Side-chain replacements in a nanobody directed at a PRC-barrel domain protein

A site built largely from beta strands, with charged and nonpolar side chains close together, poses a problem of compensation: a binder must cover the nonpolar groups while replacing the water it strips from the polar ones. The PRC-barrel domain protein examined here presented such a surface, bordered by loops, to a nanobody of 123 residues. All structures and outcomes were computed, so each change in binding is a prediction and not a measurement.

Target sequence: MDPQAPRLYADPRGIWRDDGAGRVHGIRWADIDGIDGYAIDVVDRKLIFVELGTVSGDSLELRTDWPGYREVATAMSVHLPGLDLDALKRLEFALPDDPPAVLWWRD

Starting nanobody sequence: EVQLVESGGGLVQPGGSLRLSCAASGFTFRLERMYWVRQAPGKGLEWVSEIIPQPDYTKYADSVEGRFTISRDNAKNTLYLQMNSLRPEDTAVYYCAKRDFGGSDLEDLFASRGQGTLVTVSS

In silico complex, binder last:
């Protein structure tokens, strides 16, 4: 376990990233305009990122190996119409040099 | 409030070196990808370098690879750019930036940037 990893959680308002030192960065469900996913290859492993953004360009970036990610991913499929949870799961097969995958956008 | 403050620019001769710094506040710096971008006089923004949070992974524009090194000190909330073997075409205002979501061009992608620090490479 990475002692510096943030904790991820979701509630009826949105998705939140708690850095463990009093700072919580979040995004409200209604404000999410789009979601991208991508992979980066580091040393002996691959890191997978999910970036959620608003129309104004504000964003929340998640890493799929952070505590709480699975619960947040499930919450995204519940709160975001048309989001494909299987597409989120398929990110584990993303290649590091692929362009970011568009996972969801608001109609 | 997100604040990014660049420093370390100046006048340097071709072949010289400079180290740029960026003081970050208002967000959890260690969790964010950070960028250096630059703007030459009369030109648009150009992406220079990128570093991810832990473990650090770096990428560079072809024009600077092998000469520039991006680094970060998460304990000090500071981003660095070590610039070696400087050339006149490296003359620009250099910005420390976070990437904004969904941008279709570099101005939109890197709207979250500091005031910049001027690097002039001239004889």

Numbering runs sequentially along each chain, without an antibody scheme. Each mutant was made from and compared with the working design, the best-ranked sequence up to that point.

Arg30Tyr altered CDR1, the binder's first recognition loop, where the arginine hydrogen-bonded to the backbone of target Gln4 and Asp19 and rested against Gln4. The predicted outcome for engagement of the target was a large loss. No reliable bound arrangement emerged, perhaps because a rigid phenol could not bridge separate stretches of backbone as the guanidinium group had.

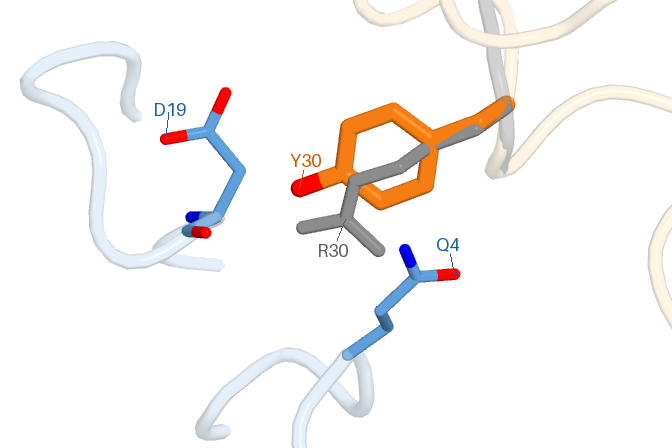
Arg30Tyr laid onto the earlier pose, with the old side chain in gray, the new one in orange, and target Gln4 and Asp19 in blue. Only one of the repeated predictions is pictured each time, with dashes for its possible hydrogen bonds; the discussion ignores those that don't recur across predictions.

Arg30Ala cut the same backbone-binding side chain down to a methyl group. This read as a probable large loss in computed affinity. The binder again could not be placed with confidence. Since a small residue fared badly too, the missing arginine contacts seemed a likelier cause than crowding.

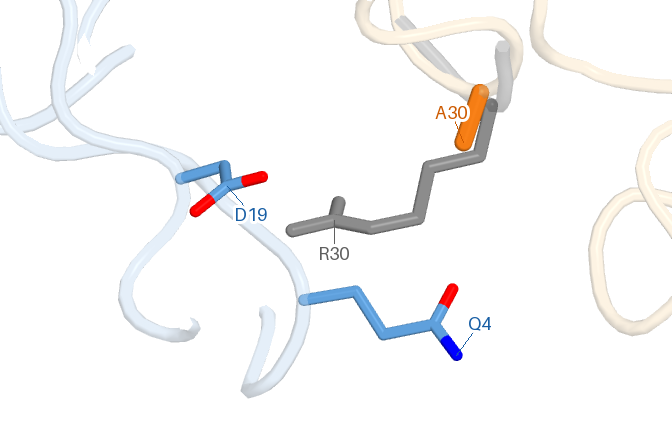
Arg30Ala laid onto the earlier pose, beside target Gln4 and Asp19.

Ile52Met changed a CDR2 residue that lay against target Ile40. Relative to the working design, predicted binding was far worse. The model gave no dependable pose to explain this, although a flexible methionine may have been a poor substitute for a compact, branched side chain.

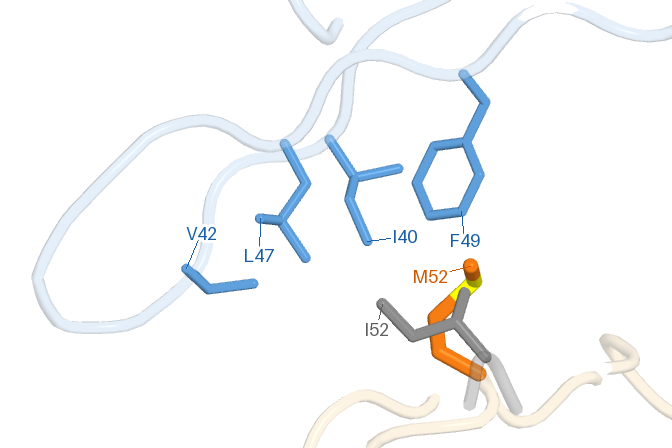
Ile52Met with target Ile40, Val42, Leu47 and Phe49.

Asp100Asn removed the charge from a CDR3 residue that touched target Gly57. The predicted affinity of this mutant exceeded that of the working design, and the replacement was carried forward. Asn100 kept the same contact. A neutral amide was plausibly easier to accommodate near a strand that carried the target's acidic Asp58.

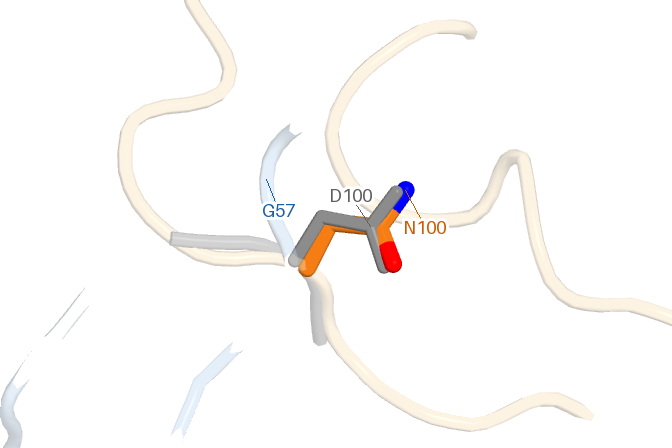
Asp100Asn beside target Gly57.

Arg33Tyr replaced a CDR1 arginine that hydrogen-bonded to and leaned on target Tyr38 and, in the new working design, formed a salt bridge with target Glu61. Binding was predicted to be greatly weakened. No trustworthy complex was obtained, and any aromatic packing that tyrosine offered presumably could not make up for the lost charge pair.

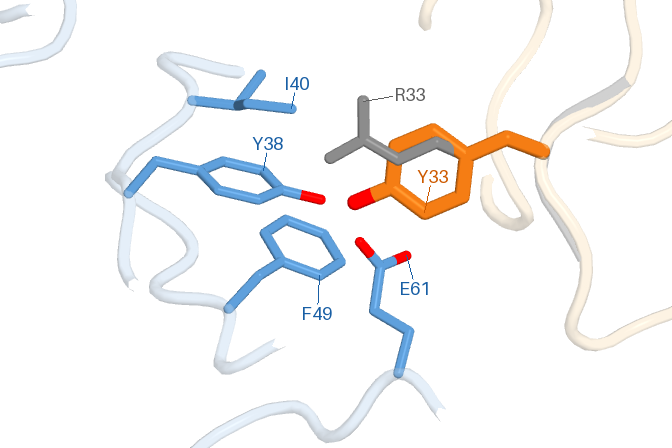
Arg33Tyr laid onto the earlier pose, among target Tyr38, Ile40, Phe49 and Glu61.

Gly26Asp added a side chain where the CDR1 backbone hydrogen-bonded to target Arg23. Swapping it in was expected to leave the nanobody about as good a binder, and glycine was retained. The backbone bond persisted, but the carboxylate formed no salt bridge with Arg23, which probably explained its lack of effect.

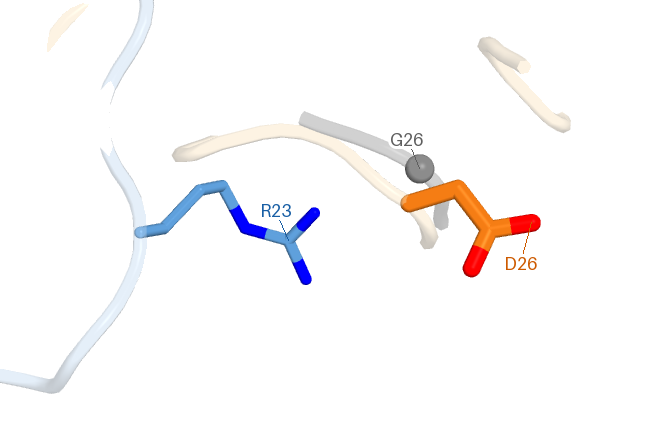
Gly26Asp beside target Arg23.

Thr28Lys + Arg99Lys changed CDR1 and CDR3 together. The threonine had touched and hydrogen-bonded to target Asp19, while the arginine had hydrogen-bonded to target Tyr38 and paired with target Glu51 and Glu61. The modelled outcome for engagement was a large loss. Neither lysine could be located reliably, and the effect could not be assigned to either. Lysine might have been too long at position 28, or less able than arginine to serve several partners at position 99.

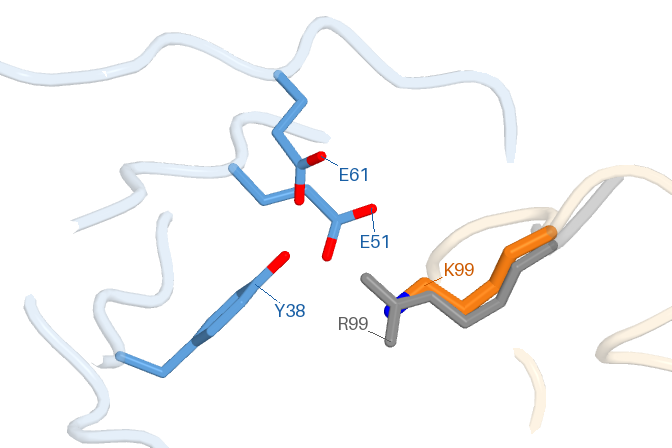
Arg99Lys laid onto the earlier pose, with target Tyr38, Glu51 and Glu61.

Arg33Leu put an aliphatic group in place of the arginine that engaged target Tyr38 and Glu61. The calculation pointed to a large drop in affinity. Leu33 settled against target Phe49, but the old polar contacts disappeared, as did the salt bridge from binder Arg99 to target Glu61. Together with the tyrosine result, this suggested that nonpolar contact alone was insufficient at position 33.

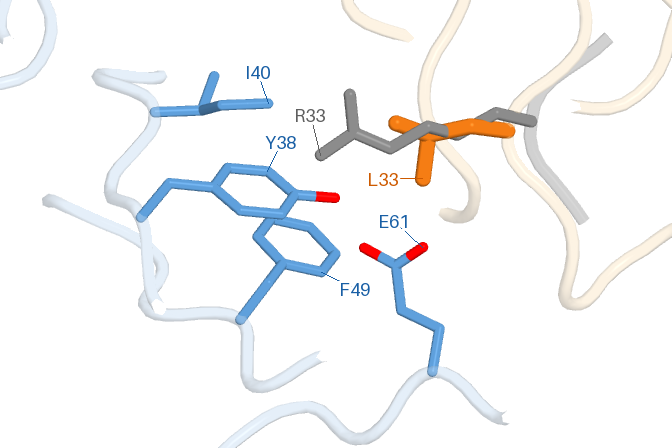
Arg33Leu among target Tyr38, Ile40, Phe49 and Glu61.

Thr28His + Phe29Ile replaced the threonine bonded to target Asp19 and its CDR1 neighbour, which had no persistent target contact. The pair ranked better in predicted binding and became the working design. His28 lay against target Arg23 instead of Asp19, and Ile29 remained without a steady partner. Binder Arg33 gained packing against target Ile40 and Phe49, although binder Arg99 lost its bridge to target Glu61 and binder Arg30 approached the like charge of target Arg23. The loop may have settled differently, but this mutant alone could not apportion the credit.

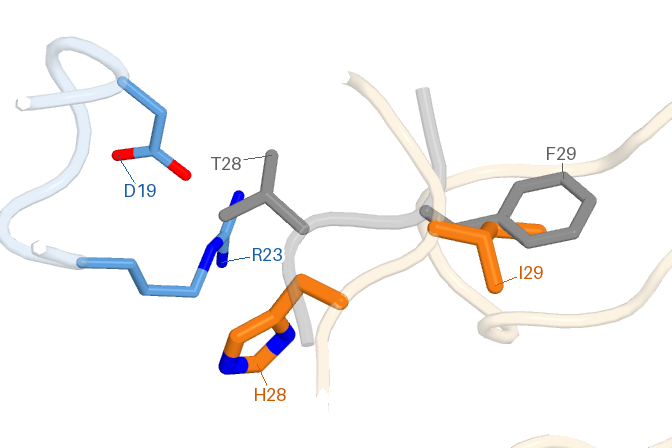
Thr28His + Phe29Ile with target Asp19 and Arg23.

Arg30Tyr was then made in this altered loop, where the arginine still bound the backbone of target Gln4 and Asp19 but sat near target Arg23. Its predicted affinity trailed that of the working design by a wide margin. Tyr30 hydrogen-bonded to Asp19 and contacted both Asp19 and Arg23, while binder His28 reached target His25. Neither these contacts nor the removal of a like charge appeared to compensate for losing the backbone bridge to Gln4.

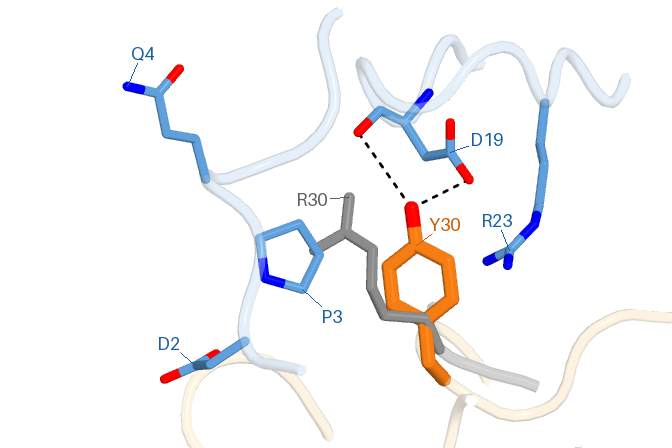
Arg30Tyr with target Asp2, Pro3, Gln4, Asp19 and Arg23.

Phe101Gly removed a CDR3 ring that covered target Gly34, Ile35, Asp36, Glu51, Leu52, Gly53 and Gly57. Computed binding was weakened relative to the working design. Only the main-chain hydrogen bond to Gly57 survived. Glycines leave a strand surface open to a flat ring, and the loss of that covering probably accounted for the decline.

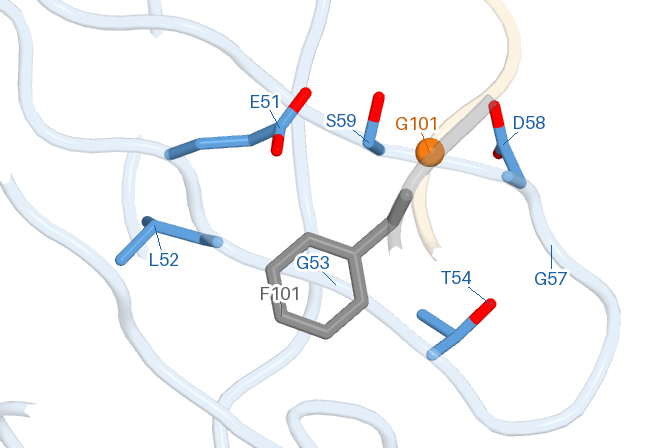
Phe101Gly with target Glu51, Leu52, Gly53, Gly57 and neighbouring residues.

Ile29Phe restored the starting residue at a position with no lasting target contact, leaving binder His28 in place. The swap was predicted to leave the nanobody a much weaker binder. Phe29 found no steady partner either, but His28 now touched target Arg17 and Asp19 and hydrogen-bonded to the former. Binder Arg33 lost its packing against target Glu61, and binder Gln54 lost its hydrogen bond to the backbone of target Pro3. Isoleucine therefore mattered, at least alongside His28, most likely by shaping the loop from within.

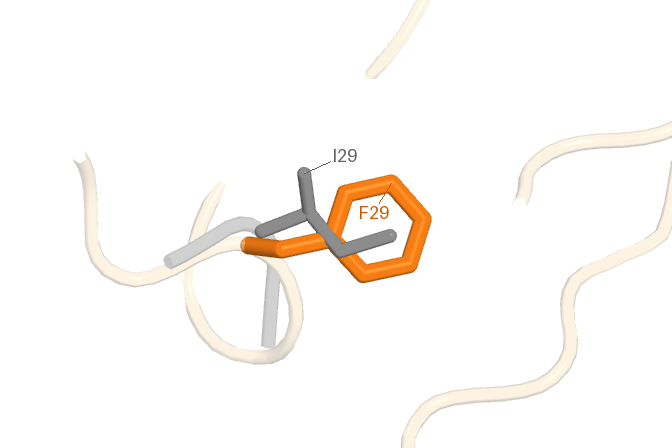
Ile29Phe, with no target residue near enough to be drawn.

Glu32Tyr + Phe101His replaced a CDR1 glutamate, which paired with target Arg17 and hydrogen-bonded to target His25, together with the ring over the glycine-rich strands. For engagement of the target, the computed outcome was a large loss. The bound geometry was too uncertain to interpret. Loss of the salt bridge, a smaller and more polar ring at position 101, or both could have been responsible.

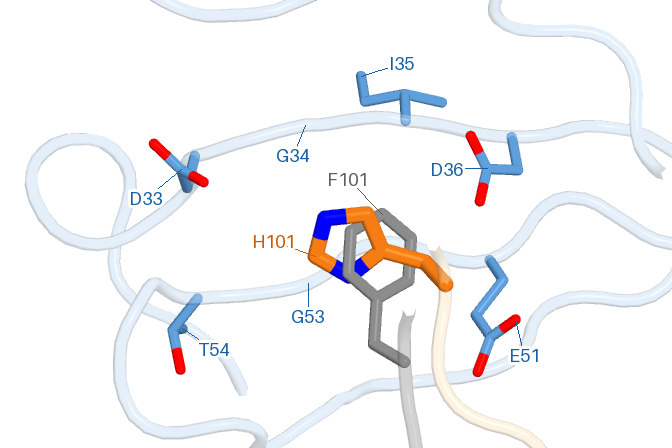
Phe101His with target Gly34, Ile35, Asp36, Glu51, Gly53 and neighbouring residues.

Leu31Asn introduced an amide where a CDR1 leucine nestled against target Pro6, Arg17 and Asp19. This read as a probable steep fall in modelled affinity. No convincing pose was found. The leucine had presumably covered the proline ring and the hydrocarbon portions of its charged neighbours, a role that asparagine would fill poorly.

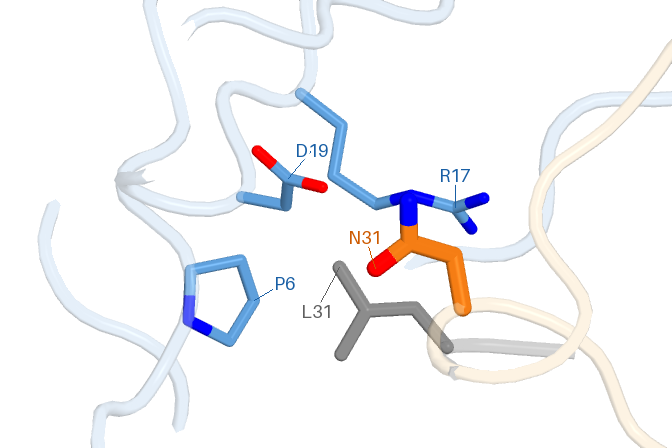
Leu31Asn laid onto the earlier pose, against target Pro6, Arg17 and Asp19.

Leu31Asp placed a carboxylate at the same contact with target Pro6, Arg17 and Asp19. Set against the working design, it was predicted to bind far worse. Its placement was also unresolved. Although aspartate might in principle have paired with Arg17, the results for both polar replacements implied a need for nonpolar bulk, with repulsion from Asp19 a possible further cost.

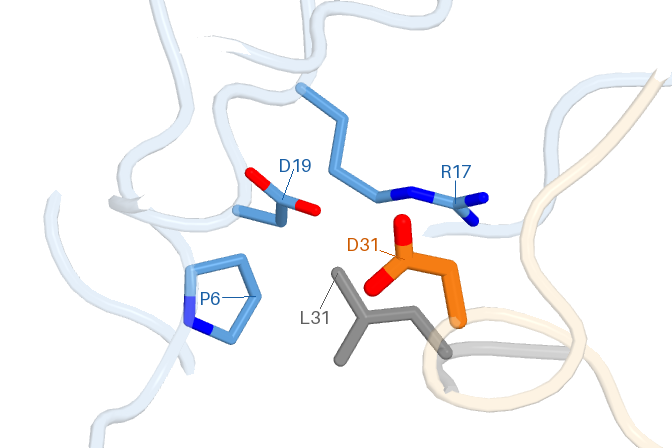
Leu31Asp laid onto the earlier pose, against target Pro6, Arg17 and Asp19.

Phe27Asn exchanged a CDR1 ring that had no stable target contact for a small polar group. The affinity it was predicted to confer exceeded that of the working design, and it was kept. Asn27 only grazed target His25, so the contacts did not explain the gain. An effect on loop conformation remained possible.

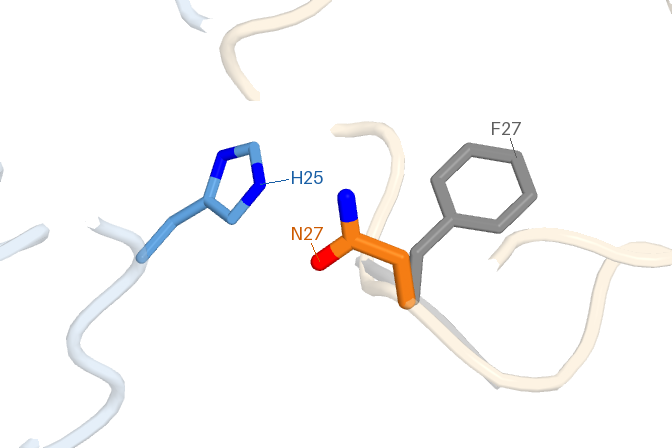
Phe27Asn beside target His25.

Arg99Lys + Phe101Tyr altered the CDR3 residues that respectively paired with target Glu51 and covered the glycine-rich strands. Predicted binding was essentially unchanged, and the pair was not adopted. Lys99 preserved the salt bridge. Tyr101 kept the backbone bond to target Gly57 and contact with target Gly34, Glu51, Gly53 and Gly57, though not Ile35 or Asp36. Conserving a positive charge and a six-membered ring apparently sufficed. This cast suspicion on Lys28 in the earlier Thr28Lys + Arg99Lys mutant, although the backgrounds differed.

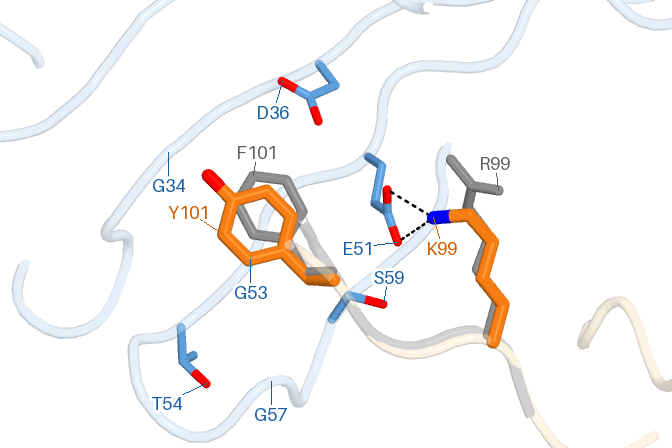
Arg99Lys + Phe101Tyr with target Gly34, Asp36, Glu51, Gly53, Gly57 and neighbouring residues.

His28Asp + Gln54Glu introduced acids into CDR1 and CDR2. The histidine had rested on target Arg23. The glutamine had lain along target Pro3, Gln4 and Ala5, hydrogen-bonding to the Pro3 backbone, to target Trp66 and, through its own backbone, to target Arg63. Swapping in the pair was expected to leave a far weaker binder. Asp28 formed a salt bridge with Arg23 but came close to target Asp19, while Glu54 paired with target Arg45 and Arg63 and abandoned the N-terminal segment. Binder Arg33 also lost its bridge to target Glu61, and binder Tyr57 its contact with target Leu47. The new charge pairs and some added packing seemingly did not repay these costs, though neither replacement was tested alone.

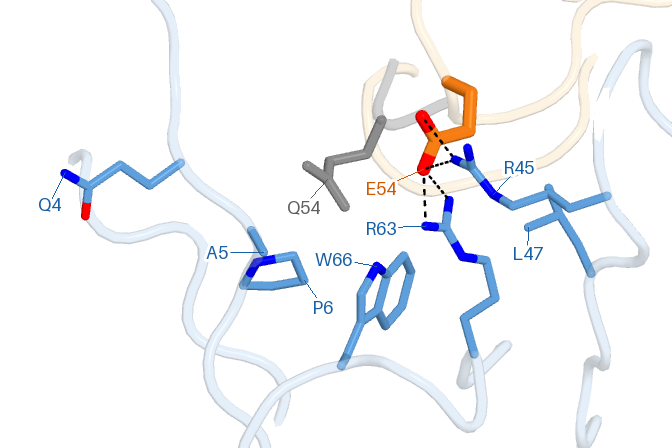
Gln54Glu with target Gln4, Ala5, Arg45, Arg63, Trp66 and neighbouring residues.

The best-ranked design carried Phe27Asn + Thr28His + Phe29Ile + Asp100Asn. Its predicted binding was far better than that of the starting nanobody, and its interface was modelled with confidence.

Final nanobody sequence: EVQLVESGGGLVQPGGSLRLSCAASGNHIRLERMYWVRQAPGKGLEWVSEIIPQPDYTKYADSVEGRFTISRDNAKNTLYLQMNSLRPEDTAVYYCAKRNFGGSDLEDLFASRGQGTLVTVSS

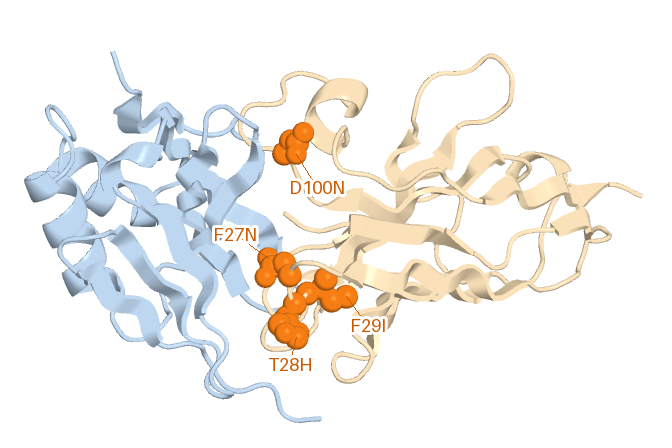
The whole final complex, with the target in pale blue, the binder in pale orange and the side chains that differ from the start as orange spheres.

Taken together, the predictions favored a closely specified CDR1: arginine at position 30 to bridge the target backbone, leucine at 31 against target Pro6, and arginine at 33 to combine packing with polar bonds to target Tyr38 and Glu61. Binder Glu32 paired with target Arg17, and binder Gln54 held the target's N-terminal segment, although each was varied only in combination. In CDR3, the predictions favored a positive charge at 99 facing target Glu51, a neutral amide at 100, and phenylalanine or tyrosine at 101 over the glycine-rich strands. They also preferred asparagine at 27 and isoleucine at 29 to phenylalanine, despite little direct contact. They argued against replacing either CDR1 arginine, making position 31 polar, putting methionine at 52, removing the ring at 101, or introducing acids at 28 and 54 together, even where new salt bridges formed.